Target, a bacterial acylphosphatase: MKQVYLLVSGFVQGVGYRAFVRREAEKLGLTGWVRNLSDNRVEVVVQSSDKKTLEKFVKICEKGPFLAEVRDTAIEWQEPSETFSEFEQKPSV

Starting minibinder, 85 residues: MYELDEEGYRRFQRSRLYRRMSPRSRELVYRMYRIARRRGGGRFTERDKEELRELLRYLYERYGDRIDLEADRNRLYLYVEDDDQ

Predicted structure:
């Protein structure tokens, strides 16, 4: 089981980014969550046993939905401390 | 979710969020709807995207996570928290 943490910057809030991420994760059978941060960034955590699927998902997030303008994506590969059973859109913080 | 075609815009006008919007915010949603209708099935231009982003910045500042705007190349979709449980 592998985990990726993404921190997405740009014009990425209010443009359907979280719903887009959830839909794409679900298409790929990925689990984790997405949420907006108060500093206008989007935070994504995603898990899979398949590293290649996670790499594909990261590229999808770097592109974003049509109205989004993704200027930067900080990526961190992690060891999971928990496992997720679904992909959730969490409350904004 | 409301696609901003004629039917979807009318359905949004009956929503809880729309009824709480200021007249100015309602006007901005109408302008978004007009942009989608003027395309006539054609793709949004870069100028259309810039205009949509400016309108959305104003709305997002007022309504936050209660409102999201997503576009295809030729369609607009308005997501509202109350309808997206």
């Amino acid at each position: 089981m592998k985990q990726v943490y993404l921190l997405v910057s740009g014009f990425v809030q209010g443009v359907g980014y979280r719903a887009f991420v959830r839909r794409e994760a679900e298409k790929l059978g990925l689990t984790g969550w997405v949420r907006n941060l108060s500093d206008n960034r989007v935070e994504v955590v995603v898990q899979s046993s398949d590293k290649k699927t996670l790499e594909k998902f990261v590229k999808i997030c770097e592109k974003g939905p049509f109205l989004a303008e993704v200027r930067d994506t900080a990526i961190e590969w992690q060891e999971p401390s928990e496992t997720f059973s679904e992909f959730e859109q969490k409350p904004s913080v | 979710m409301y696609e901003l075609d004629e039917e979807g815009y009318r359905r949004f006008q009956r929503s809880r969020l729309y009824r709480r919007m200021s007249p100015r915010s309602r006007e901005l949603v109408y302008r978004m709807y007009r942009i989608a209708r003027r395309r006539g099935g054609g793709r949004f231009t870069e100028r259309d995207k810039e205009e949509l982003r400016e309108l959305l910045r104003y709305l997002y500042e007022r309504y936050g996570d209660r409102i999201d705007l997503e576009a295809d190349r030729n369609r607009l979709y308005l997501y509202v928290e109350d309808d997206d449980q």

The site is built mostly from target loops, one carrying Gln13 through Gly16 and another presenting hydrophobic Phe66 and Leu67. Binder helix 4 lies across both and reaches target Phe11, while binder strand 1 makes a backbone hydrogen bond with target Gly14. Acidic binder residues pair with Arg18 and Arg23 on a target helix.

All structures and binding outcomes here are computed predictions, so experiments could tell a different story.

## Step 1: K49R/Y60Q

K49R/Y60Q, both in helix 4, scores far below the starting design. Originally, binder Lys49 rests against target Phe66, and binder Tyr60 hydrogen bonds to target Gln13 and Asn36. The variant has no reliably predicted binding mode. Arginine keeps the charge whereas glutamine gives up a ring, making Y60Q the likelier cause, though this pair cannot settle it.

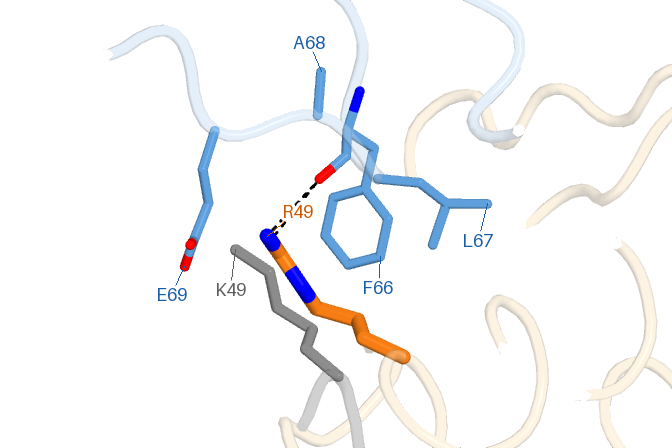
K49R beside target Phe66, Leu67, Ala68 and Glu69, with the old side chain in gray, the new one in orange and target residues in blue. Here and below, any dashes link polar atoms that lie close in one sampled model; a bond that most other predictions lack is treated as absent in the text.

## Step 2: L52T/R53E

L52T/R53E also lands far below the start. In helix 4, binder Leu52 normally touches target Leu67, while binder Arg53 lies against target Phe11 and hydrogen bonds to the target Leu67 backbone. The new complex is too uncertain to inspect, but threonine offers less hydrophobic surface and glutamate cannot donate that bond. Either could matter.

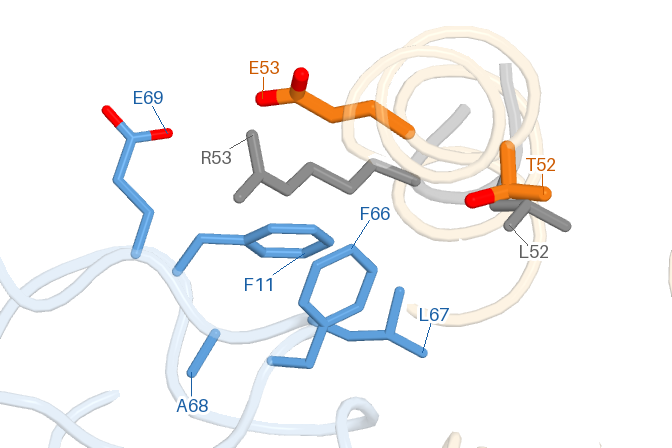
L52T/R53E near target Phe11 and the loop carrying Leu67.

## Step 3: R53D

R53D scores below the start, again without a dependable placement on the target. Aspartate is short and its side chain has no hydrogen bond donor, so it probably replaces neither the arginine's contact with target Phe11 nor its bond to target Leu67.

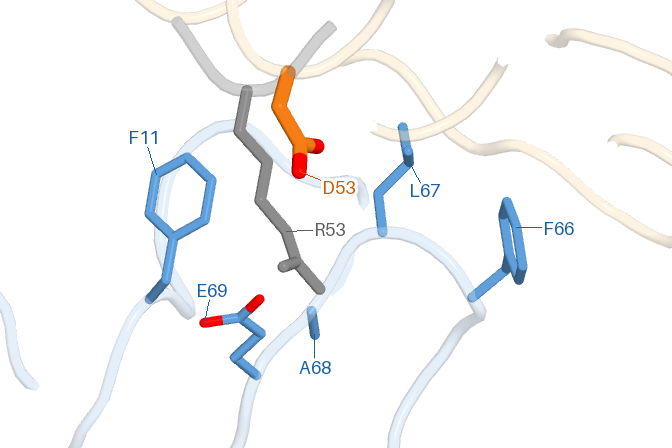
R53D with target Phe11, Leu67 and Glu69.

## Step 4: D68S/E70G

With D68S/E70G in strand 1, the design scores about level with the start, which remains the current lead. Binder Ser68 still touches target Gly14, but the salt bridges to target Arg18 and Arg23 from these two positions disappear, as does the contact between binder Ala71 and target Leu67. These bridges seem to add little overall, perhaps because water competes well for the charges.

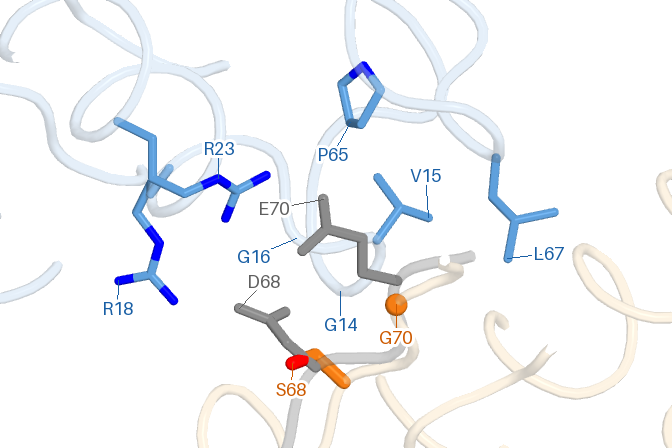
D68S/E70G alongside target Gly14, Gly16, Arg18 and Arg23.

## Step 5: I67K

I67K drops the design far below the current lead. Binder Ile67, in strand 1, only grazes target Gly14, and the variant cannot be placed with confidence, so direct contacts do not explain the loss. The isoleucine may support the binder's own fold in a way that charged lysine cannot.

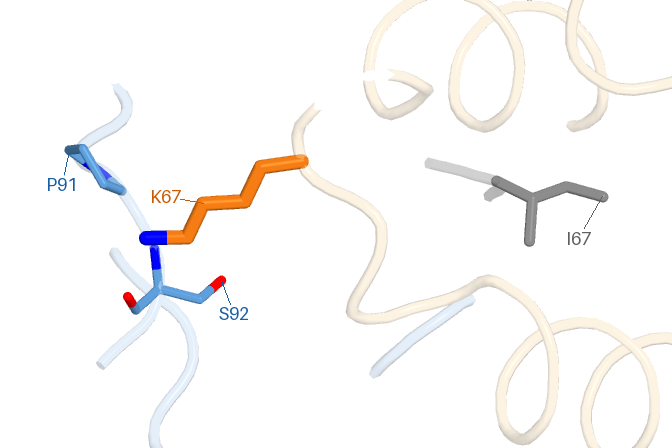
I67K overlaid on the earlier design's pose, with target Pro91 and Ser92.

## Step 6: Y60Q

On its own, Y60Q scores far below the current lead, enough to account for step 1. Binder Tyr60 covers target Gln13 and Gly14 while bonding to target Gln13 and Asn36. No trustworthy complex emerges with glutamine. It can form hydrogen bonds too, so the tyrosine's reach and flat, rigid surface are probably what it lacks.

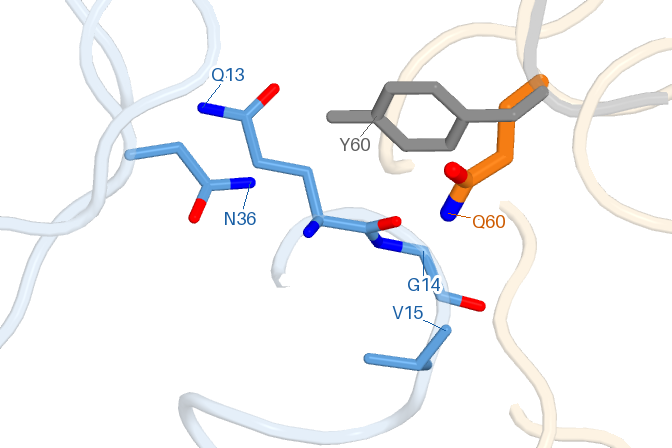
Y60Q overlaid on the earlier design's pose, with target Gln13, Gly14 and Asn36.

## Step 7: D65R/L69Q

D65R/L69Q falls far below the current lead, and its binding geometry is uncertain. Binder Asp65, in a loop, pairs with target Arg18 and hydrogen bonds to target Asn36 and Ser92. Binder Leu69, in strand 1, touches target Leu67 and bonds through its backbone to target Gly14. Charge repulsion at the first position and a polar group beside leucine at the second are both plausible causes.

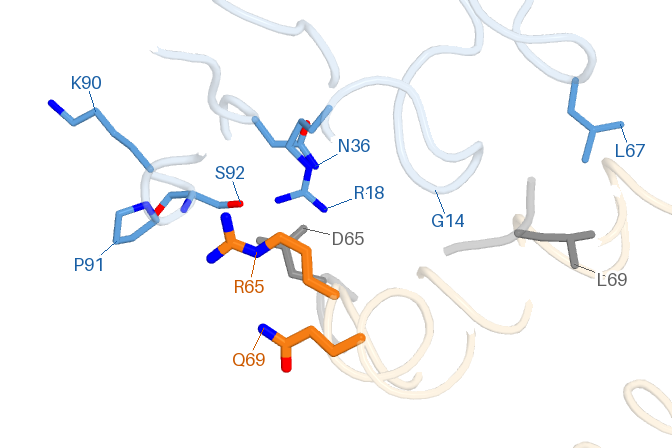
D65R/L69Q overlaid on the earlier design's pose, with target Gly14, Arg18, Asn36, Leu67 and Ser92.

## Step 8: R53Q

R53Q scores above the start and becomes the current lead. Binder Gln53 preserves both the contact with target Phe11 and the bond to the target Leu67 backbone. Nearby, binder Lys49 now reaches target Leu67 and forms a salt bridge with target Glu69, and binder Leu69 adds a backbone bond to target Gly16. A smaller, neutral donor apparently does the arginine's job while letting its neighbors settle in.

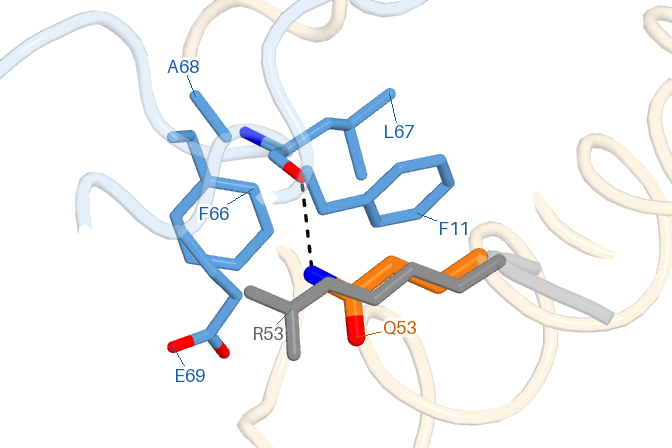
R53Q beside target Phe11, Leu67 and Glu69.

## Step 9: K49R/L69V

Adding K49R/L69V lifts the design above the current lead, and both substitutions carry forward. Binder Lys49 had come to bond with the target Phe66 backbone. Arg49 bonds to the backbones of both target Phe66 and Ala68, though it gives up the contacts with target Leu67 and Glu69. Binder Val69 retains both backbone bonds but no longer touches target Leu67.

Arginine's multiple donors may suit this loop, and valine favors strand geometry, but their contributions cannot be separated.

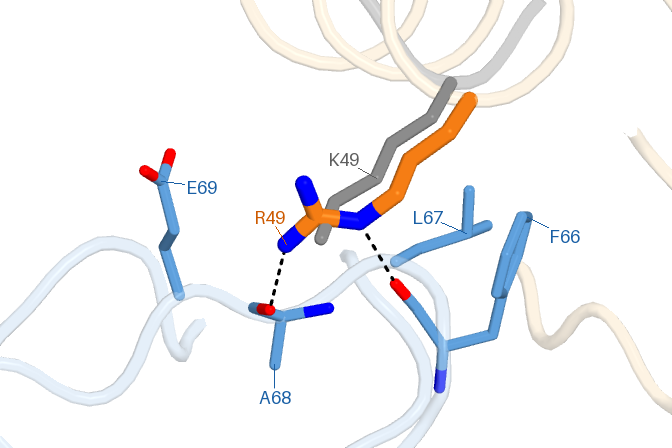
K49R against the target segment from Phe66 to Glu69.

## Step 10: Q13M

Q13M scores about even with the current lead and is not kept. This is the binder's own Gln13, in helix 1. Neither it nor methionine makes lasting contact with the target, which fits the unchanged result.

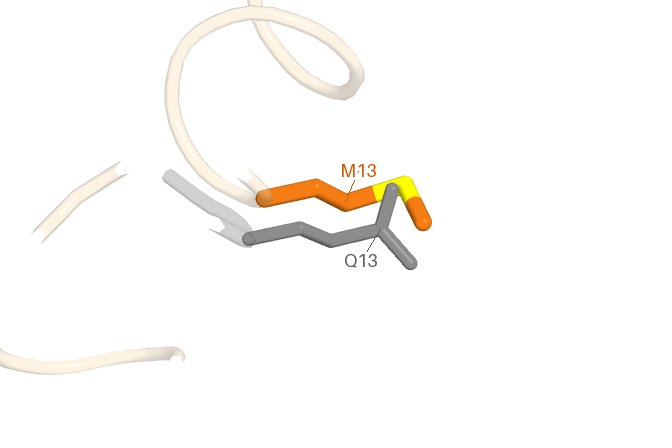
Q13M on the binder, with no target residue near enough to draw.

## Step 11: R49M

R49M comes in far below the current lead. Methionine lies against target Phe66 and Leu67 but cannot make the arginine's hydrogen bonds to the loop backbone. Farther away, binder Tyr60 loses its bond to target Gln13, and binder Asp65 loses one to target Asn36 while gaining one to the target Ser92 backbone. Hydrophobic contact alone seems insufficient here, where lysine and arginine both supply a positive charge and donors.

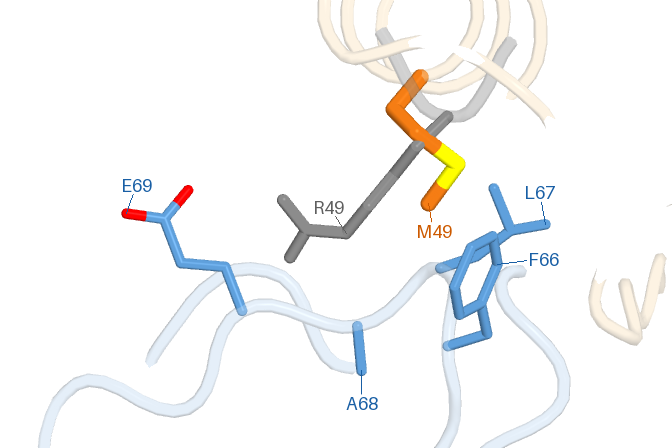
R49M next to target Phe66, Leu67, Ala68 and Glu69.

## Step 12: F44L

F44L roughly ties with the current lead, so Phe44 stays. Either side chain in this binder loop rests against target Phe66, suggesting that the contact does not require an aromatic ring.

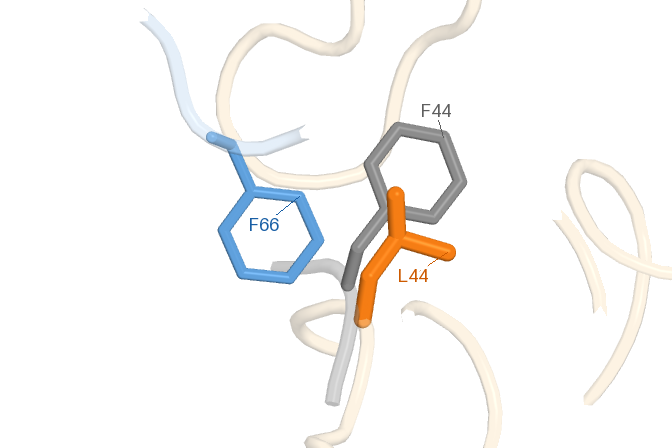
F44L beside target Phe66.

## Step 13: Q53E/D68E

Q53E/D68E scores far below the current lead. Binder Glu53 still touches target Phe11, but loses the bond to target Leu67 and brings negative charge close to target Glu69. Binder Glu68 keeps most of the aspartate's contacts, including the salt bridge to target Arg18, though not its bond to target Val15. Binder Arg49 also loses both bonds to the target backbone, and binder Val69 loses its bond to target Gly16.

Neither substitution is isolated, but steps 2 and 3 make the acid at binder position 53 the stronger suspect.

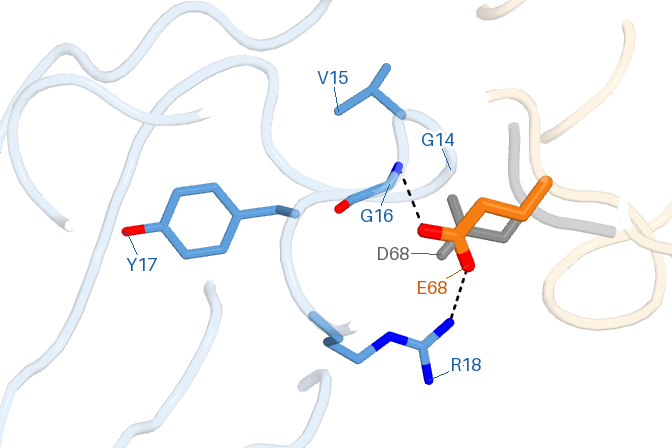
D68E with the target stretch from Gly14 to Arg18.

## Step 14: L56I

L56I scores above the current lead and is adopted. Binder Leu56, in helix 4, by now only skims the target, whereas Ile56 sits against target Phe11, Gly14 and Val15. The two side chains have the same size, so the gain probably comes from shape, with branching nearer the backbone fitting this patch better.

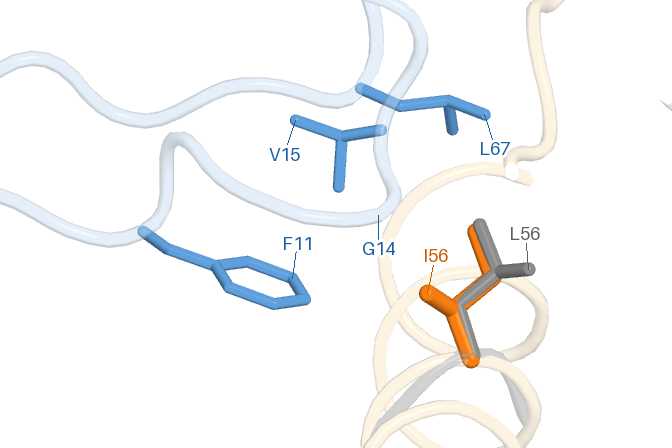
L56I among target Phe11, Gly14, Val15 and Leu67.

## Step 15: L52S

L52S puts the design below the current lead. Binder Leu52 nestles against target Leu67, which the small, polar serine hardly reaches. Lost hydrophobic contact is the likely cost, consistent with the threonine-containing pair in step 2.

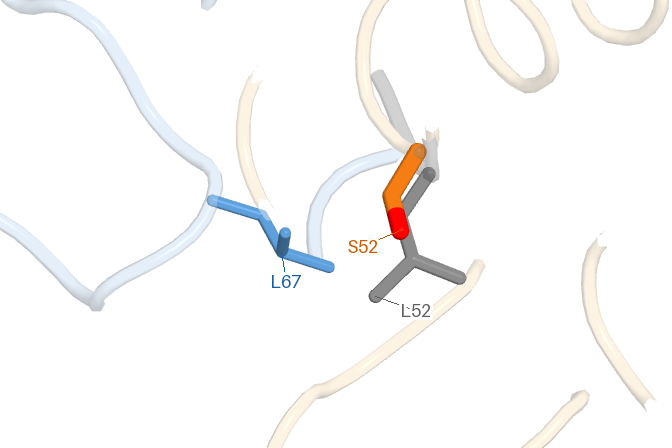
L52S beside target Leu67.

## Step 16: V69F/Y79D

V69F/Y79D scores above the current lead, and both substitutions are kept. Binder Phe69 makes the same backbone bonds to target Gly14 and Gly16 as valine. In strand 2, binder Tyr79 touches target Ala19, whereas Asp79 has no persistent partner on the target. Binder Ile56 also loses contact with target Gly14. These contacts do not explain the gain, and neither substitution can take the credit alone.

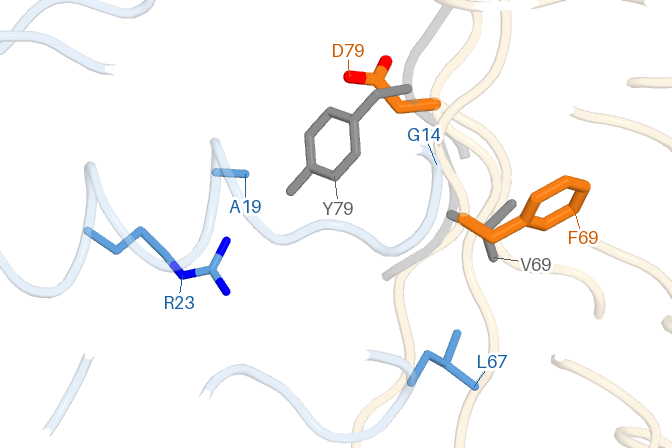
V69F/Y79D with target Gly14, Ala19, Arg23 and Leu67.

## The resulting design

The best design carries K49R/R53Q/L56I/L69F/Y79D relative to the start. It scores far above the starting design and has a confidently predicted interface.

Final sequence: MYELDEEGYRRFQRSRLYRRMSPRSRELVYRMYRIARRRGGGRFTERDREELQELIRYLYERYGDRIDFEADRNRLYLDVEDDDQ

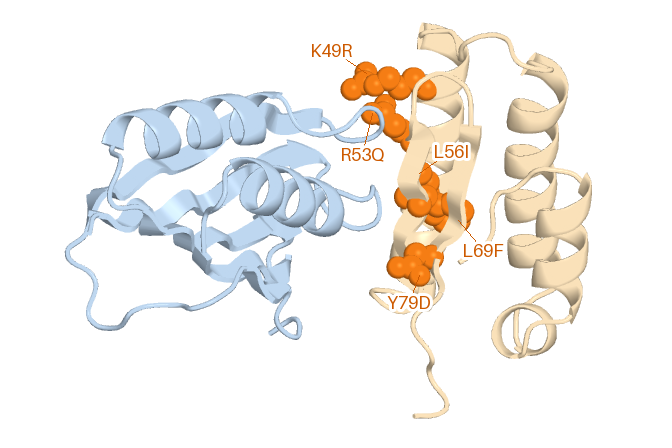
The whole final complex, with the target in pale blue, the binder in pale orange and side chains that differ from the start as orange spheres.

## What this target wants from a binder

The predictions favor hydrogen bond donors facing the target backbone from Phe66 to Ala68: a long, positive side chain at binder position 49 and neutral glutamine at 53. Around these, they favor hydrophobic cover, with binder Leu52 on target Leu67, binder Ile56 among target Phe11, Val15 and Leu67, and phenylalanine or leucine at binder position 44 on target Phe66.

At the other loop, the favored designs keep binder Tyr60 bonded to target Gln13 and Asn36, and binder Asp65 paired with target Arg18, although that aspartate is never tested alone. Binder position 69 holds target Gly14 and Gly16 through its backbone and can do so as leucine, valine or phenylalanine. The salt bridges from binder positions 68 and 70 appear dispensable.

On the binder, the predictions disfavor an acid at 53, methionine at 49, a small polar residue at 52, glutamine at 60, lysine at 67 and the D65R/L69Q pair.